# A minibinder against a GntR-type helix-turn-helix protein

A tyrosine on a short, alanine-rich helix marks this site, with loops bearing an arginine nearby. The target is an HTH gntR-type domain-containing protein from Dactylosporangium matsuzakiense. All structures and binding effects here are computed rather than measured, and may be mistaken.

Target sequence: MITSSPHTRAPAGAPAPGIDRLSGRALYAQVTDALRQRIDSGEFPPGASLPGQYALAAAYDVSRDTVLDALRALRKAGLIETRRGMRAVVRRAPVVQQVTVPAGATITARMPTPAERSHLGLAEGVPVIIVRTGAEEQLYPADRTGICRPPTATQPPVQQ

Starting binder: QSPDYEEMKAIAKEMAWGESKTSGNDDENEKRLMKILGAKSDDEFMKKLKKLYKKHPELQKAQ

Folding the sequences together gives this model.
């Protein structure tokens, strides 16, 4: 068990932890967990590229398809971004923009349509925040939007 | 000690840890290394690549 000391890190460039083929756990899930730990430890900081798929497969002694499944799982969990033919990159925390929600507005969230994802540039797995004021709706990316109350006068209740 | 051998090590290092000179285009690096290694299948490529990293473990280490 790795201790949670701020001064303890996995050595840079160390081989990934071994895969336990007798555990009964899927190999891709074990690779996912190993890579998640390396991201969490800071070996791959935000914005950094992960090793390539063949290098990862060699390091973990698994198939390329196993690595691709692990990378897909990390992408769906929002930890990395992928583009065809390019290395996976650890996702940066975006700059959060504050949106003041007026009195009487409602706030909901859902997954975007494909058009909304394209227009807003949303990473996979990022929902939209919907602020509805009367007949108008405004959509905001959930990963970079902070919700603020208006300056103090009254505090409206949350409602549909 | 051929120029191909040094190129092979450089590509393998770039695949493991380095930033790509071509904006992270792993497909091109993989194709070129497959050609240098003479591998005709993913299985053969993986076997040869594992041997290369075992022979040169520094290629998989940062710095």
């Amino acid at each position: 068990m790795i201790t949670s000391s701020p001064h303890t890190r996995a050595p840079a460039g160390a081989p990934a932890p071994g895969i336990d083929r007798l555990s009964g756990r899927a190999l891709y899930a074990q690779v996912t967990d190993a890579l998640r730990q390396r991201i969490d430890s800071g070996e791959f900081p935000p914005g950094a590229s992960l090793p390539g798929q063949y290098a990862l497969a060699a390091a973990y002694d698994v198939s390329r398809d196993t690595v691709l499944d692990a990378l897909r799982a990390l992408r769906k969990a929002g930890l990395i971004e992928t583009r065809r033919g390019m290395r996976a990159v650890v996702r940066r925390a975006p700059v959060v923009q504050q949106v003041t929600v007026p009195a009487g507005a409602t706030i909901t969230a859902r997954m975007p349509t494909p058009a909304e994802r394209s227009h807003l540039g949303l990473a996979e797995g990022v929902p939209v925040i919907i602020v509805r004021t009367g007949a108008e709706e405004q959509l905001y990316p959930a990963d970079r939007t902070g919700i603020c109350r208006p300056p103090t006068a009254t505090q409206p209740p949350v409602q549909q | 000690q051929s120029p191909d051998y040094e190129e092979m090590k450089a590509i393998a290092k770039e695949m493991a840890w380095g930033e790509s000179k071509t904006s992270g285009n792993d497909d091109e690096n993989e194709k070129r290394l497959m050609k240098i290694l003479g591998a005709k299948s993913d299985d053969e490529f993986m076997k040869k690549l594992k041997k290369l990293y075992k022979k040169h473990p520094e290629l998989q280490k940062a710095q």

The binder's Met15, Glu30, Phe45, Met46 and Leu49 gather around the target's Tyr54. The binder's third helix lies along the target helix, while the long loop after its first helix meets target Gly85 and Arg87. Every mutation is in the binder, and each trial is compared with the reference, the best design so far.

## The long loop and the third helix

What happens with leucine in place of Lys9, methionine in place of Trp17 and lysine in place of Glu19? The result is a predicted gain, and this becomes the reference. Trp17 only grazes target Arg87, whereas the Met17 backbone hydrogen-bonds to it. Position 19, previously without a steady partner, pairs backbones with target Ser49, and binder Glu14 gains a salt bridge to Arg87. Position 9 stays out of contact, so better loop anchoring is the likelier cause.

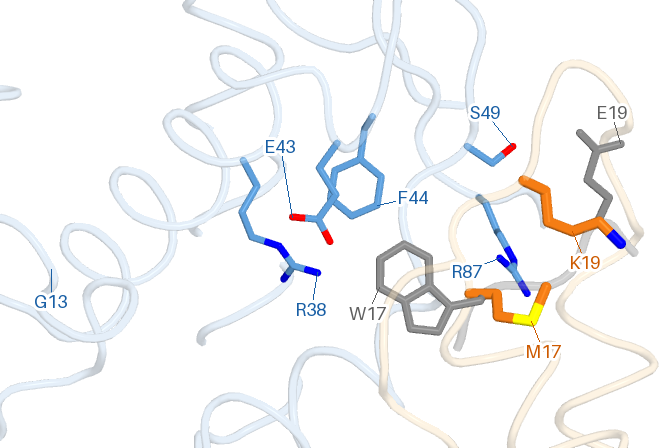
Methionine in place of Trp17 and lysine in place of Glu19 near target Ser49 and Arg87, with old side chains gray, new ones orange and target residues blue. Here and below, any dashes link polar atoms that lie close in one sampled model; the discussion ignores those that don't recur across predictions.

How about phenylalanine in place of both Lys19 and Lys50, with leucine in place of Gln60? The modelled interaction gets much weaker, with no reliable placement of the binder. In the reference, these positions bond to target Ser49, Asp61 and the Ala55 backbone, respectively. Hydrocarbon side chains can supply neither Lys50's salt bridge nor Gln60's hydrogen bond, which may explain the loss.

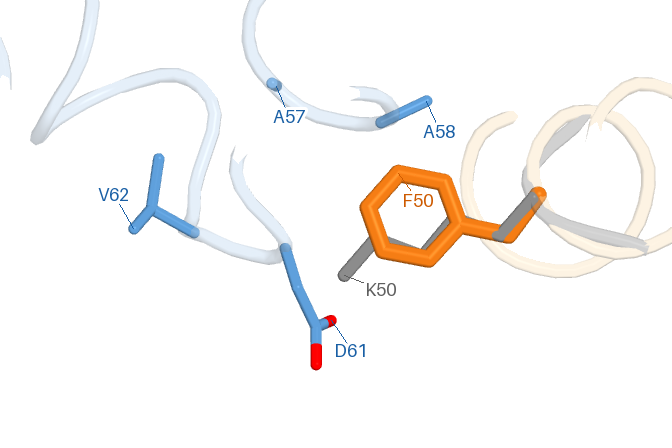
Phenylalanine in place of Lys50, laid onto the reference pose beside target Ala58 and Asp61.

What follows from tryptophan in place of Met15, isoleucine in place of Asp26 and methionine in place of Lys50? A large predicted loss follows, and the complex becomes uncertain. Tryptophan could in principle keep Met15's backbone bond to target Gly52, but the other mutations remove the charges that pair with target Arg87 and Asp61.

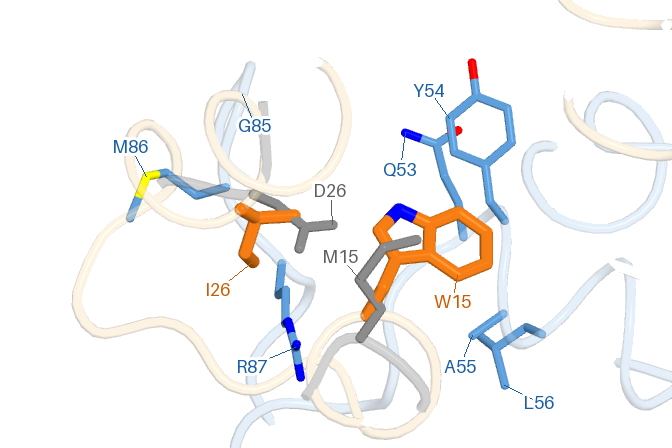
Isoleucine in place of Asp26 and tryptophan in place of Met15, laid onto the reference pose near target Tyr54 and Arg87.

How does the binder fare with alanine in place of Gly24 and glutamine in place of Lys50? It underperforms in silico and cannot be placed with confidence. Gly24 merely brushes target Met86, while Lys50 rests on target Ala58 and pairs with Asp61. Losing that charge, or changing the loop's shape, could be responsible.

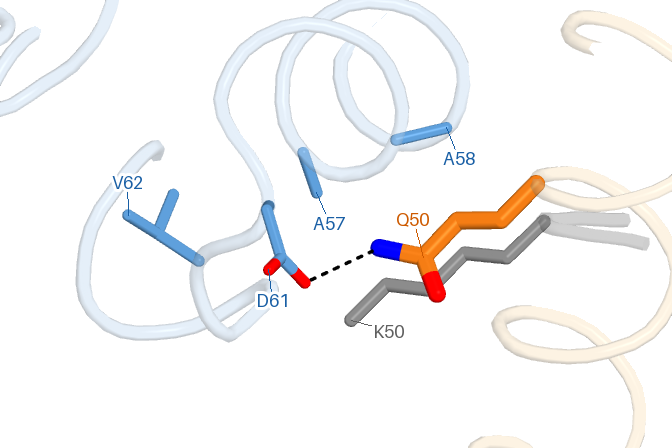
Glutamine in place of Lys50, beside target Ala58 and Asp61.

## The target's Tyr54 and its surroundings

What do serine in place of Gly18 and lysine in place of Glu30 do? The pair is predicted to boost binding and joins the reference. Ser18 settles against target Phe44, which glycine only skims, and Lys30 lies against target Tyr54 as glutamate does. Binder Met15 gains packing on Tyr54, and binder Asp26 on target Gly52. This closer fit apparently outweighs losing binder Glu14's salt bridge and binder Asp42's links to target Tyr54 and Arg64.

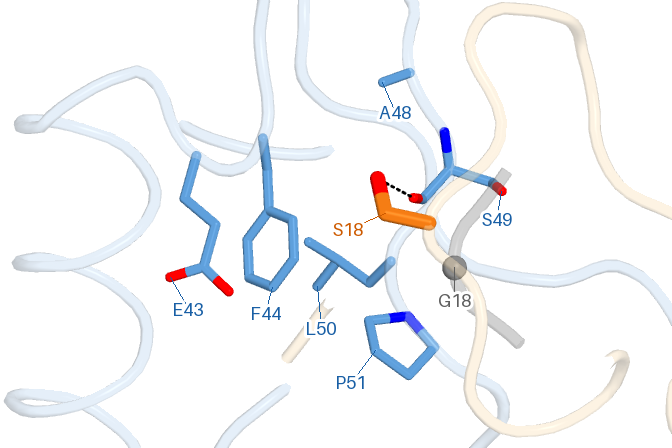
Serine in place of Gly18, near target Phe44 and Ser49.

What about glutamate in place of Lys30 and glutamine in place of Lys50? The predicted loss is large, leaving no trustworthy arrangement. The reference lysines lean on target Tyr54 and on target Ala58 and Asp61, respectively. Since earlier references accommodate Glu30, the missing Asp61 salt bridge may contribute, though neither mutation is isolated.

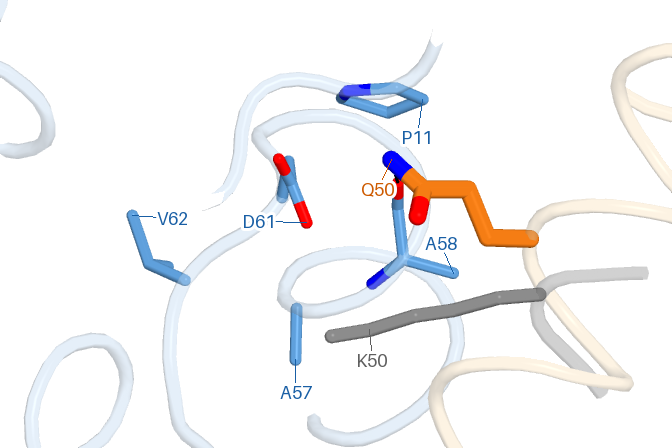
Glutamine in place of Lys50, with target Ala57, Ala58 and Asp61.

How do arginine in place of Lys19, glycine in place of Ser23 and tyrosine in place of Lys50 perform? They underperform badly in silico, and the binder's position is unresolved. In the reference, Lys19's backbone bonds to target Ser49 and Ser23 rests against target Arg87. Glycine may loosen this loop, while tyrosine offers target Asp61 no positive charge.

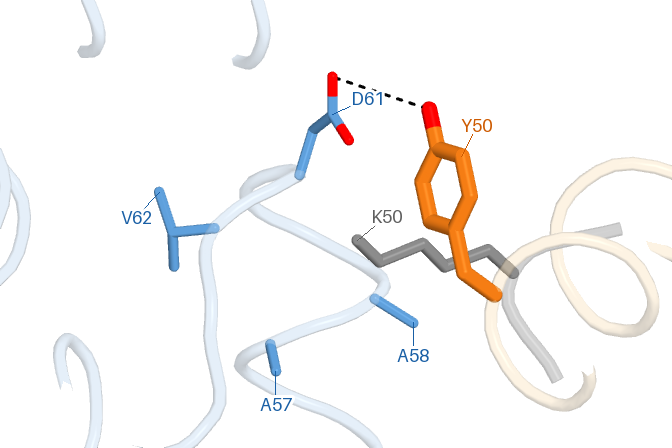
Tyrosine in place of Lys50, near target Ala58 and Asp61.

What comes of glutamine in place of Ala16 and tyrosine in place of Thr22? The modelled interaction gets weaker. Gln16 makes fuller contact with target Ala55 than alanine does, while position 22 has no lasting partner either way. Binder Asp26 and Asp27 gain backbone bonds to target Gly85, but binder Gln60 loses its bond to Ala55. These contacts do not clearly explain the result.

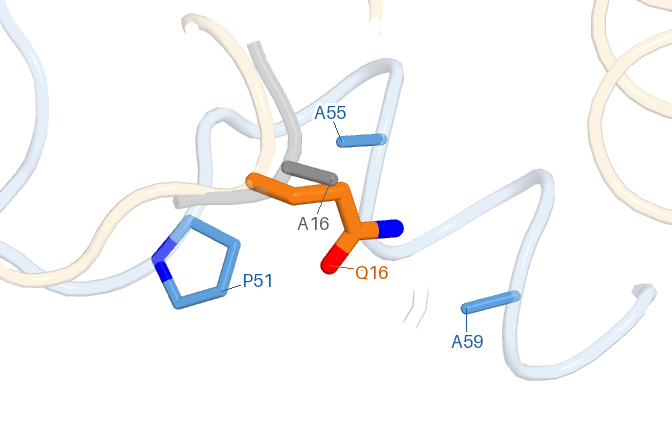
Glutamine in place of Ala16, near target Pro51, Ala55 and Ala59.

What if starting residues return, with tryptophan in place of Met17 and glutamate in place of Lys30? This is predicted to diminish binding sharply, and no dependable complex emerges. Met17's backbone bonds to target Arg87 and Lys30 touches target Tyr54. The starting design accommodates both replacements, so their effect may depend on the mutations adopted since.

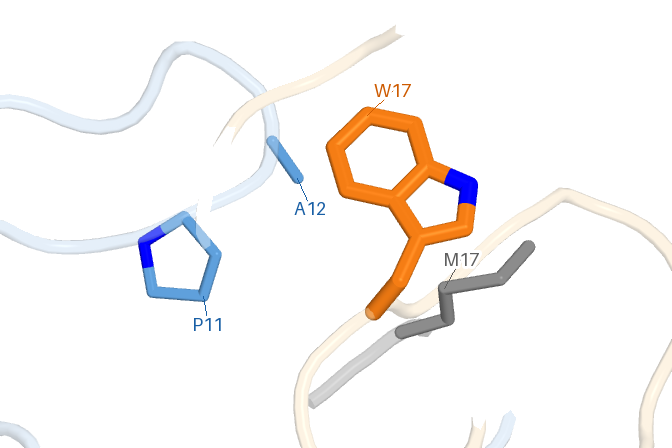
Tryptophan in place of Met17, near target Pro11 and Ala12.

What results from methionine in place of Asp26, aspartate in place of Lys50 and alanine in place of Gln60? There is a large predicted loss, with the binder's placement in doubt. In the reference, Asp26 nestles among target Gly52, Tyr54 and Arg87 and hydrogen-bonds to the target's Gln53 backbone, a role ill suited to methionine. Asp50 could repel target Asp61, and alanine lacks the amide that bonds to target Ala55.

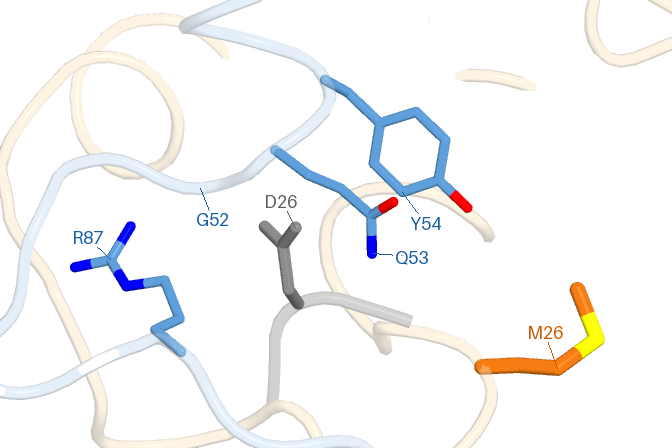
Methionine in place of Asp26, laid onto the reference pose among target Gly52, Gln53, Tyr54 and Arg87.

How does the site take tyrosine in place of Asp26 and tryptophan in place of Met46? The modelled interaction becomes far weaker and its geometry unreliable. Asp26 sits against the target backbone, and Met46 covers target Ala57 and Ala58. Bulky rings may crowd either spot.

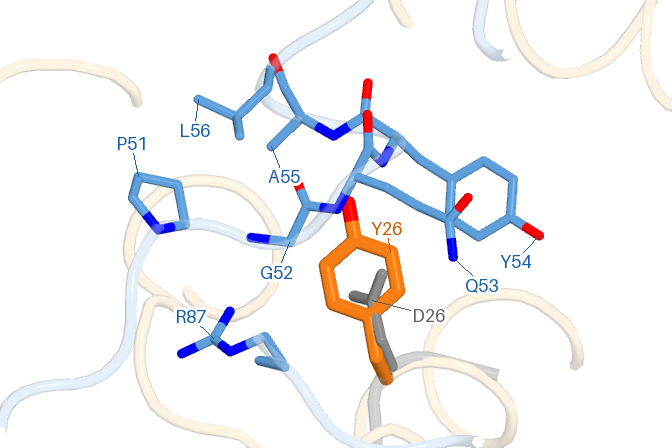
Tyrosine in place of Asp26, laid onto the reference pose near target Gln53, Tyr54 and Arg87.

What is the effect of arginine in place of both Phe45 and Lys50, with valine in place of Ala62? The set is predicted to diminish binding greatly, and the binder finds no convincing position. Phe45's ring lies against target Tyr54, where a charged group may fit poorly, while Ala62 hardly reaches target Glu43. Arg50 keeps a positive charge for target Asp61, but that is not enough here.

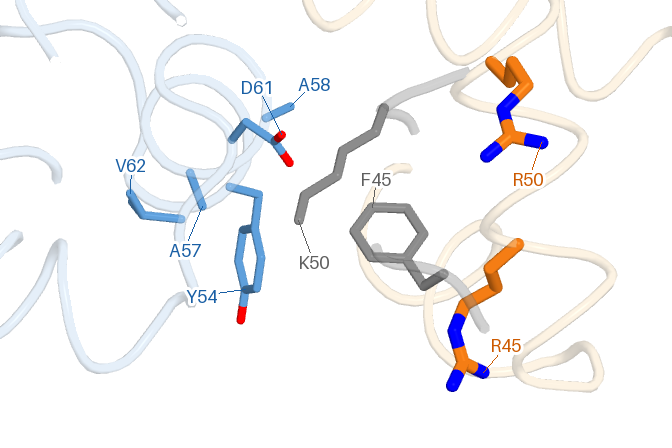
Arginine in place of both Lys50 and Phe45, laid onto the reference pose near target Tyr54 and Asp61.

And arginine in place of Asp26 with threonine in place of Phe45? The variant greatly underperforms in silico, without a credible docked structure. Arginine would bring a like charge toward target Arg87, and threonine would probably cover less of target Tyr54 than the phenylalanine ring does.

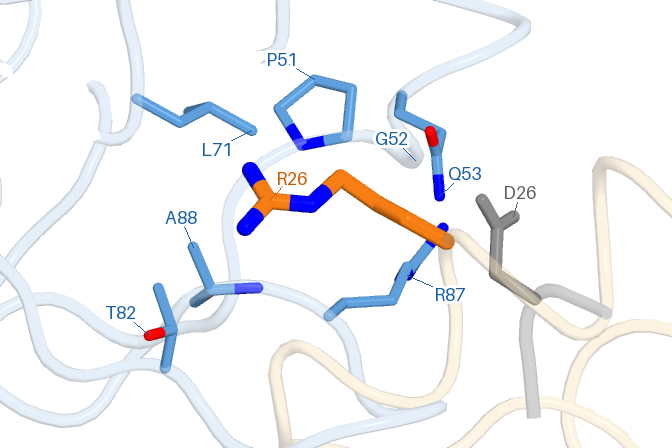
Arginine in place of Asp26, laid onto the reference pose near target Gly52, Gln53 and Arg87.

## The target's Ser49 and Arg87 loops

Where do glutamate in place of Lys19 and glutamine in place of Asp26 lead? They bring a large predicted loss and an ill-defined complex. Lys19's backbone bonds to target Ser49, a link that Glu19 lacks in the starting design. Glutamine, neutral and longer than aspartate, may also fit poorly between target Gln53 and Arg87.

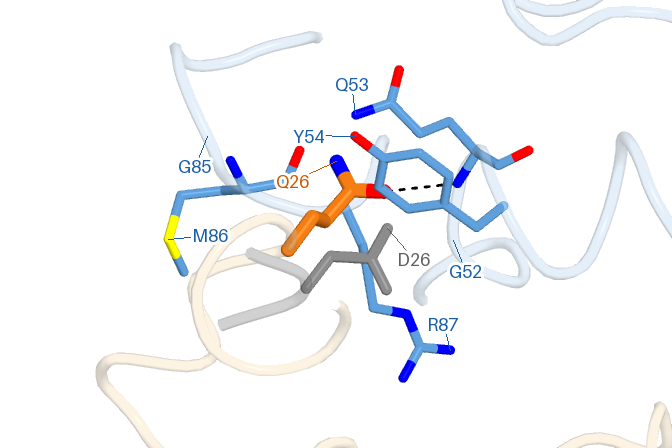
Glutamine in place of Asp26, near target Gln53, Tyr54 and Arg87.

What happens with glutamine in place of Met17 and proline in place of Gly24? The modelled interaction gets much stronger, and this becomes the reference. Position 17 keeps its backbone bond to target Arg87. Gly24 only brushes Arg87, and proline extends that light contact to target Gly85 and Met86.

The main changes lie nearby: the backbones of binder Lys21 and Ser23 gain bonds to target Ser49, and Ser23 also pairs backbones with Arg87. Binder Met15 and Lys19 each give up a hydrogen bond, and binder Asp26 leaves target Gly52. Proline's ring may hold the loop in a favorable shape, though its effect cannot be separated from glutamine's.

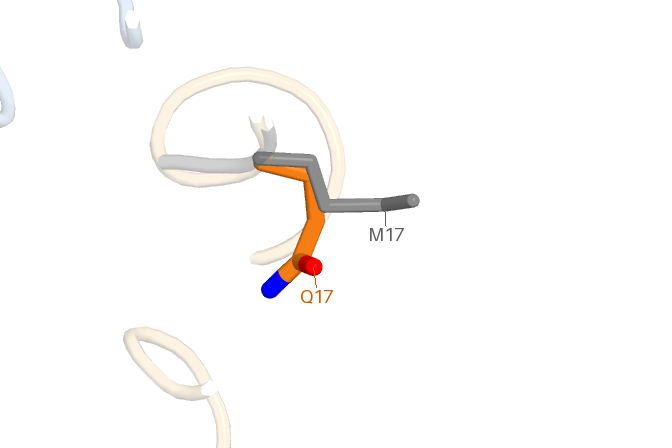
Glutamine in place of Met17, with no target residue near enough to be drawn.

How about glycine in place of both Ser18 and Ser20, with alanine in place of Lys21? The predicted loss is large. Position 18 loses its packing on target Phe44 and its bond to the target's Ser49 backbone, and only skims target Arg87. Position 20 loses its light contact with target Gly47 and Ala48, and position 21 its backbone bond to Ser49. Although binder Asp26 gains packing on target Tyr54, the glycines may leave the loop too mobile.

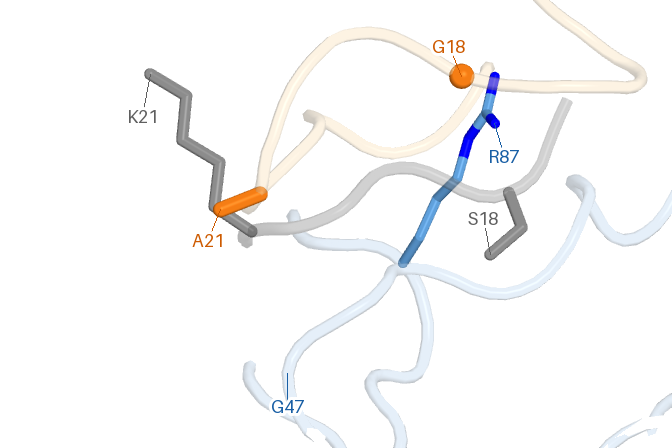
Glycine in place of Ser18 and alanine in place of Lys21 near target Gly47 and Arg87, with the reference binder laid onto the new pose.

What do glycine in place of Ser20 and serine in place of Thr22 do? Predicted binding is about unchanged, and the reference stays. Position 20 grazes target Gly47 and Ala48 either way. Thr22 rests on target Val89, which the smaller serine only brushes, but a new hydrogen bond from binder Ser23 to target Ser49 may compensate. Since Gly20 is tolerated here, the preceding loss probably involves position 18 or 21.

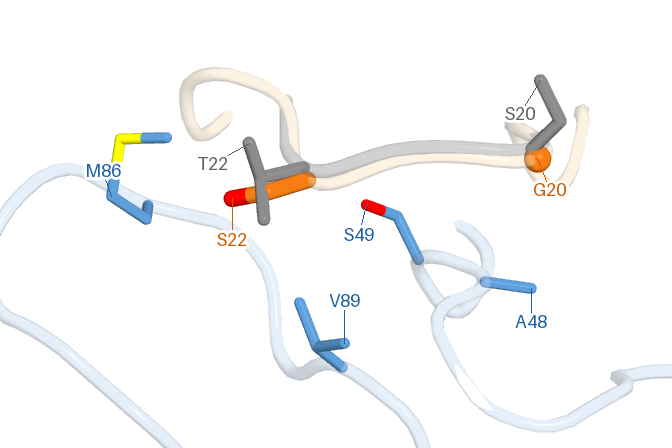
Serine in place of Thr22 and glycine in place of Ser20, near target Ala48, Ser49, Met86 and Val89.

How do arginine in place of Lys19, leucine in place of Asp26 and tyrosine in place of Lys30 fare? They underperform severely in silico, leaving the docking uncertain. Arginine could in principle keep Lys19's backbone pairing with target Ser49. Leucine, however, cannot form Asp26's salt bridge to target Arg87, and a rigid ring may not lie against target Tyr54 as Lys30 does.

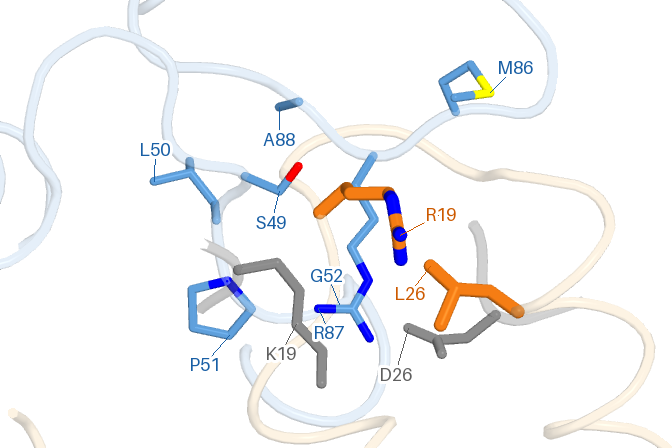
Arginine in place of Lys19 and leucine in place of Asp26, laid onto the reference pose near target Ser49 and Arg87.

## The whole interface

The best design is the reference that takes up Gln17 and Pro24. It also carries Leu9, Ser18, Lys19 and Lys30, far outperforms the starting binder in silico, and has a confidently predicted interface.

Final binder: QSPDYEEMLAIAKEMAQSKSKTSPNDDENKKRLMKILGAKSDDEFMKKLKKLYKKHPELQKAQ

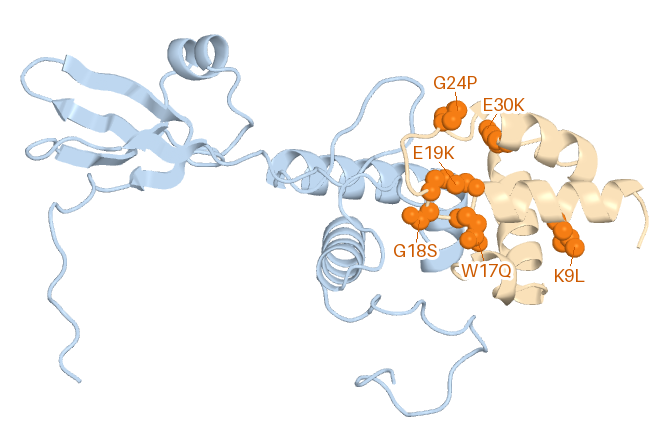
The final complex, with the target pale blue, the binder pale orange and the side chains that differ from the start as orange spheres.

The predictions favor a binder loop whose backbone hydrogen-bonds to target Ser49, Gly85 and Arg87. In that loop, they favor a small hydroxyl side chain at position 18, beside target Phe44, lysine at 19, and Gln17 together with Pro24. On the target helix, they favor hydrophobic cover for Tyr54 and the neighboring alanines, supplied by binder Met15, Phe45, Met46, Leu49, Tyr53 and the long side chain of Lys30. The amide of binder Gln60 adds a bond to the target's Ala55 backbone.

The models also favor a short acidic side chain at binder position 26, facing target Arg87, and lysine at binder position 50, facing target Asp61. Every trial that replaces either gives a predicted loss, although each includes other mutations. The predictions therefore argue against replacing these charged residues, putting polar side chains in place of binder Phe45, or stripping side chains from binder Ser18 and Lys21.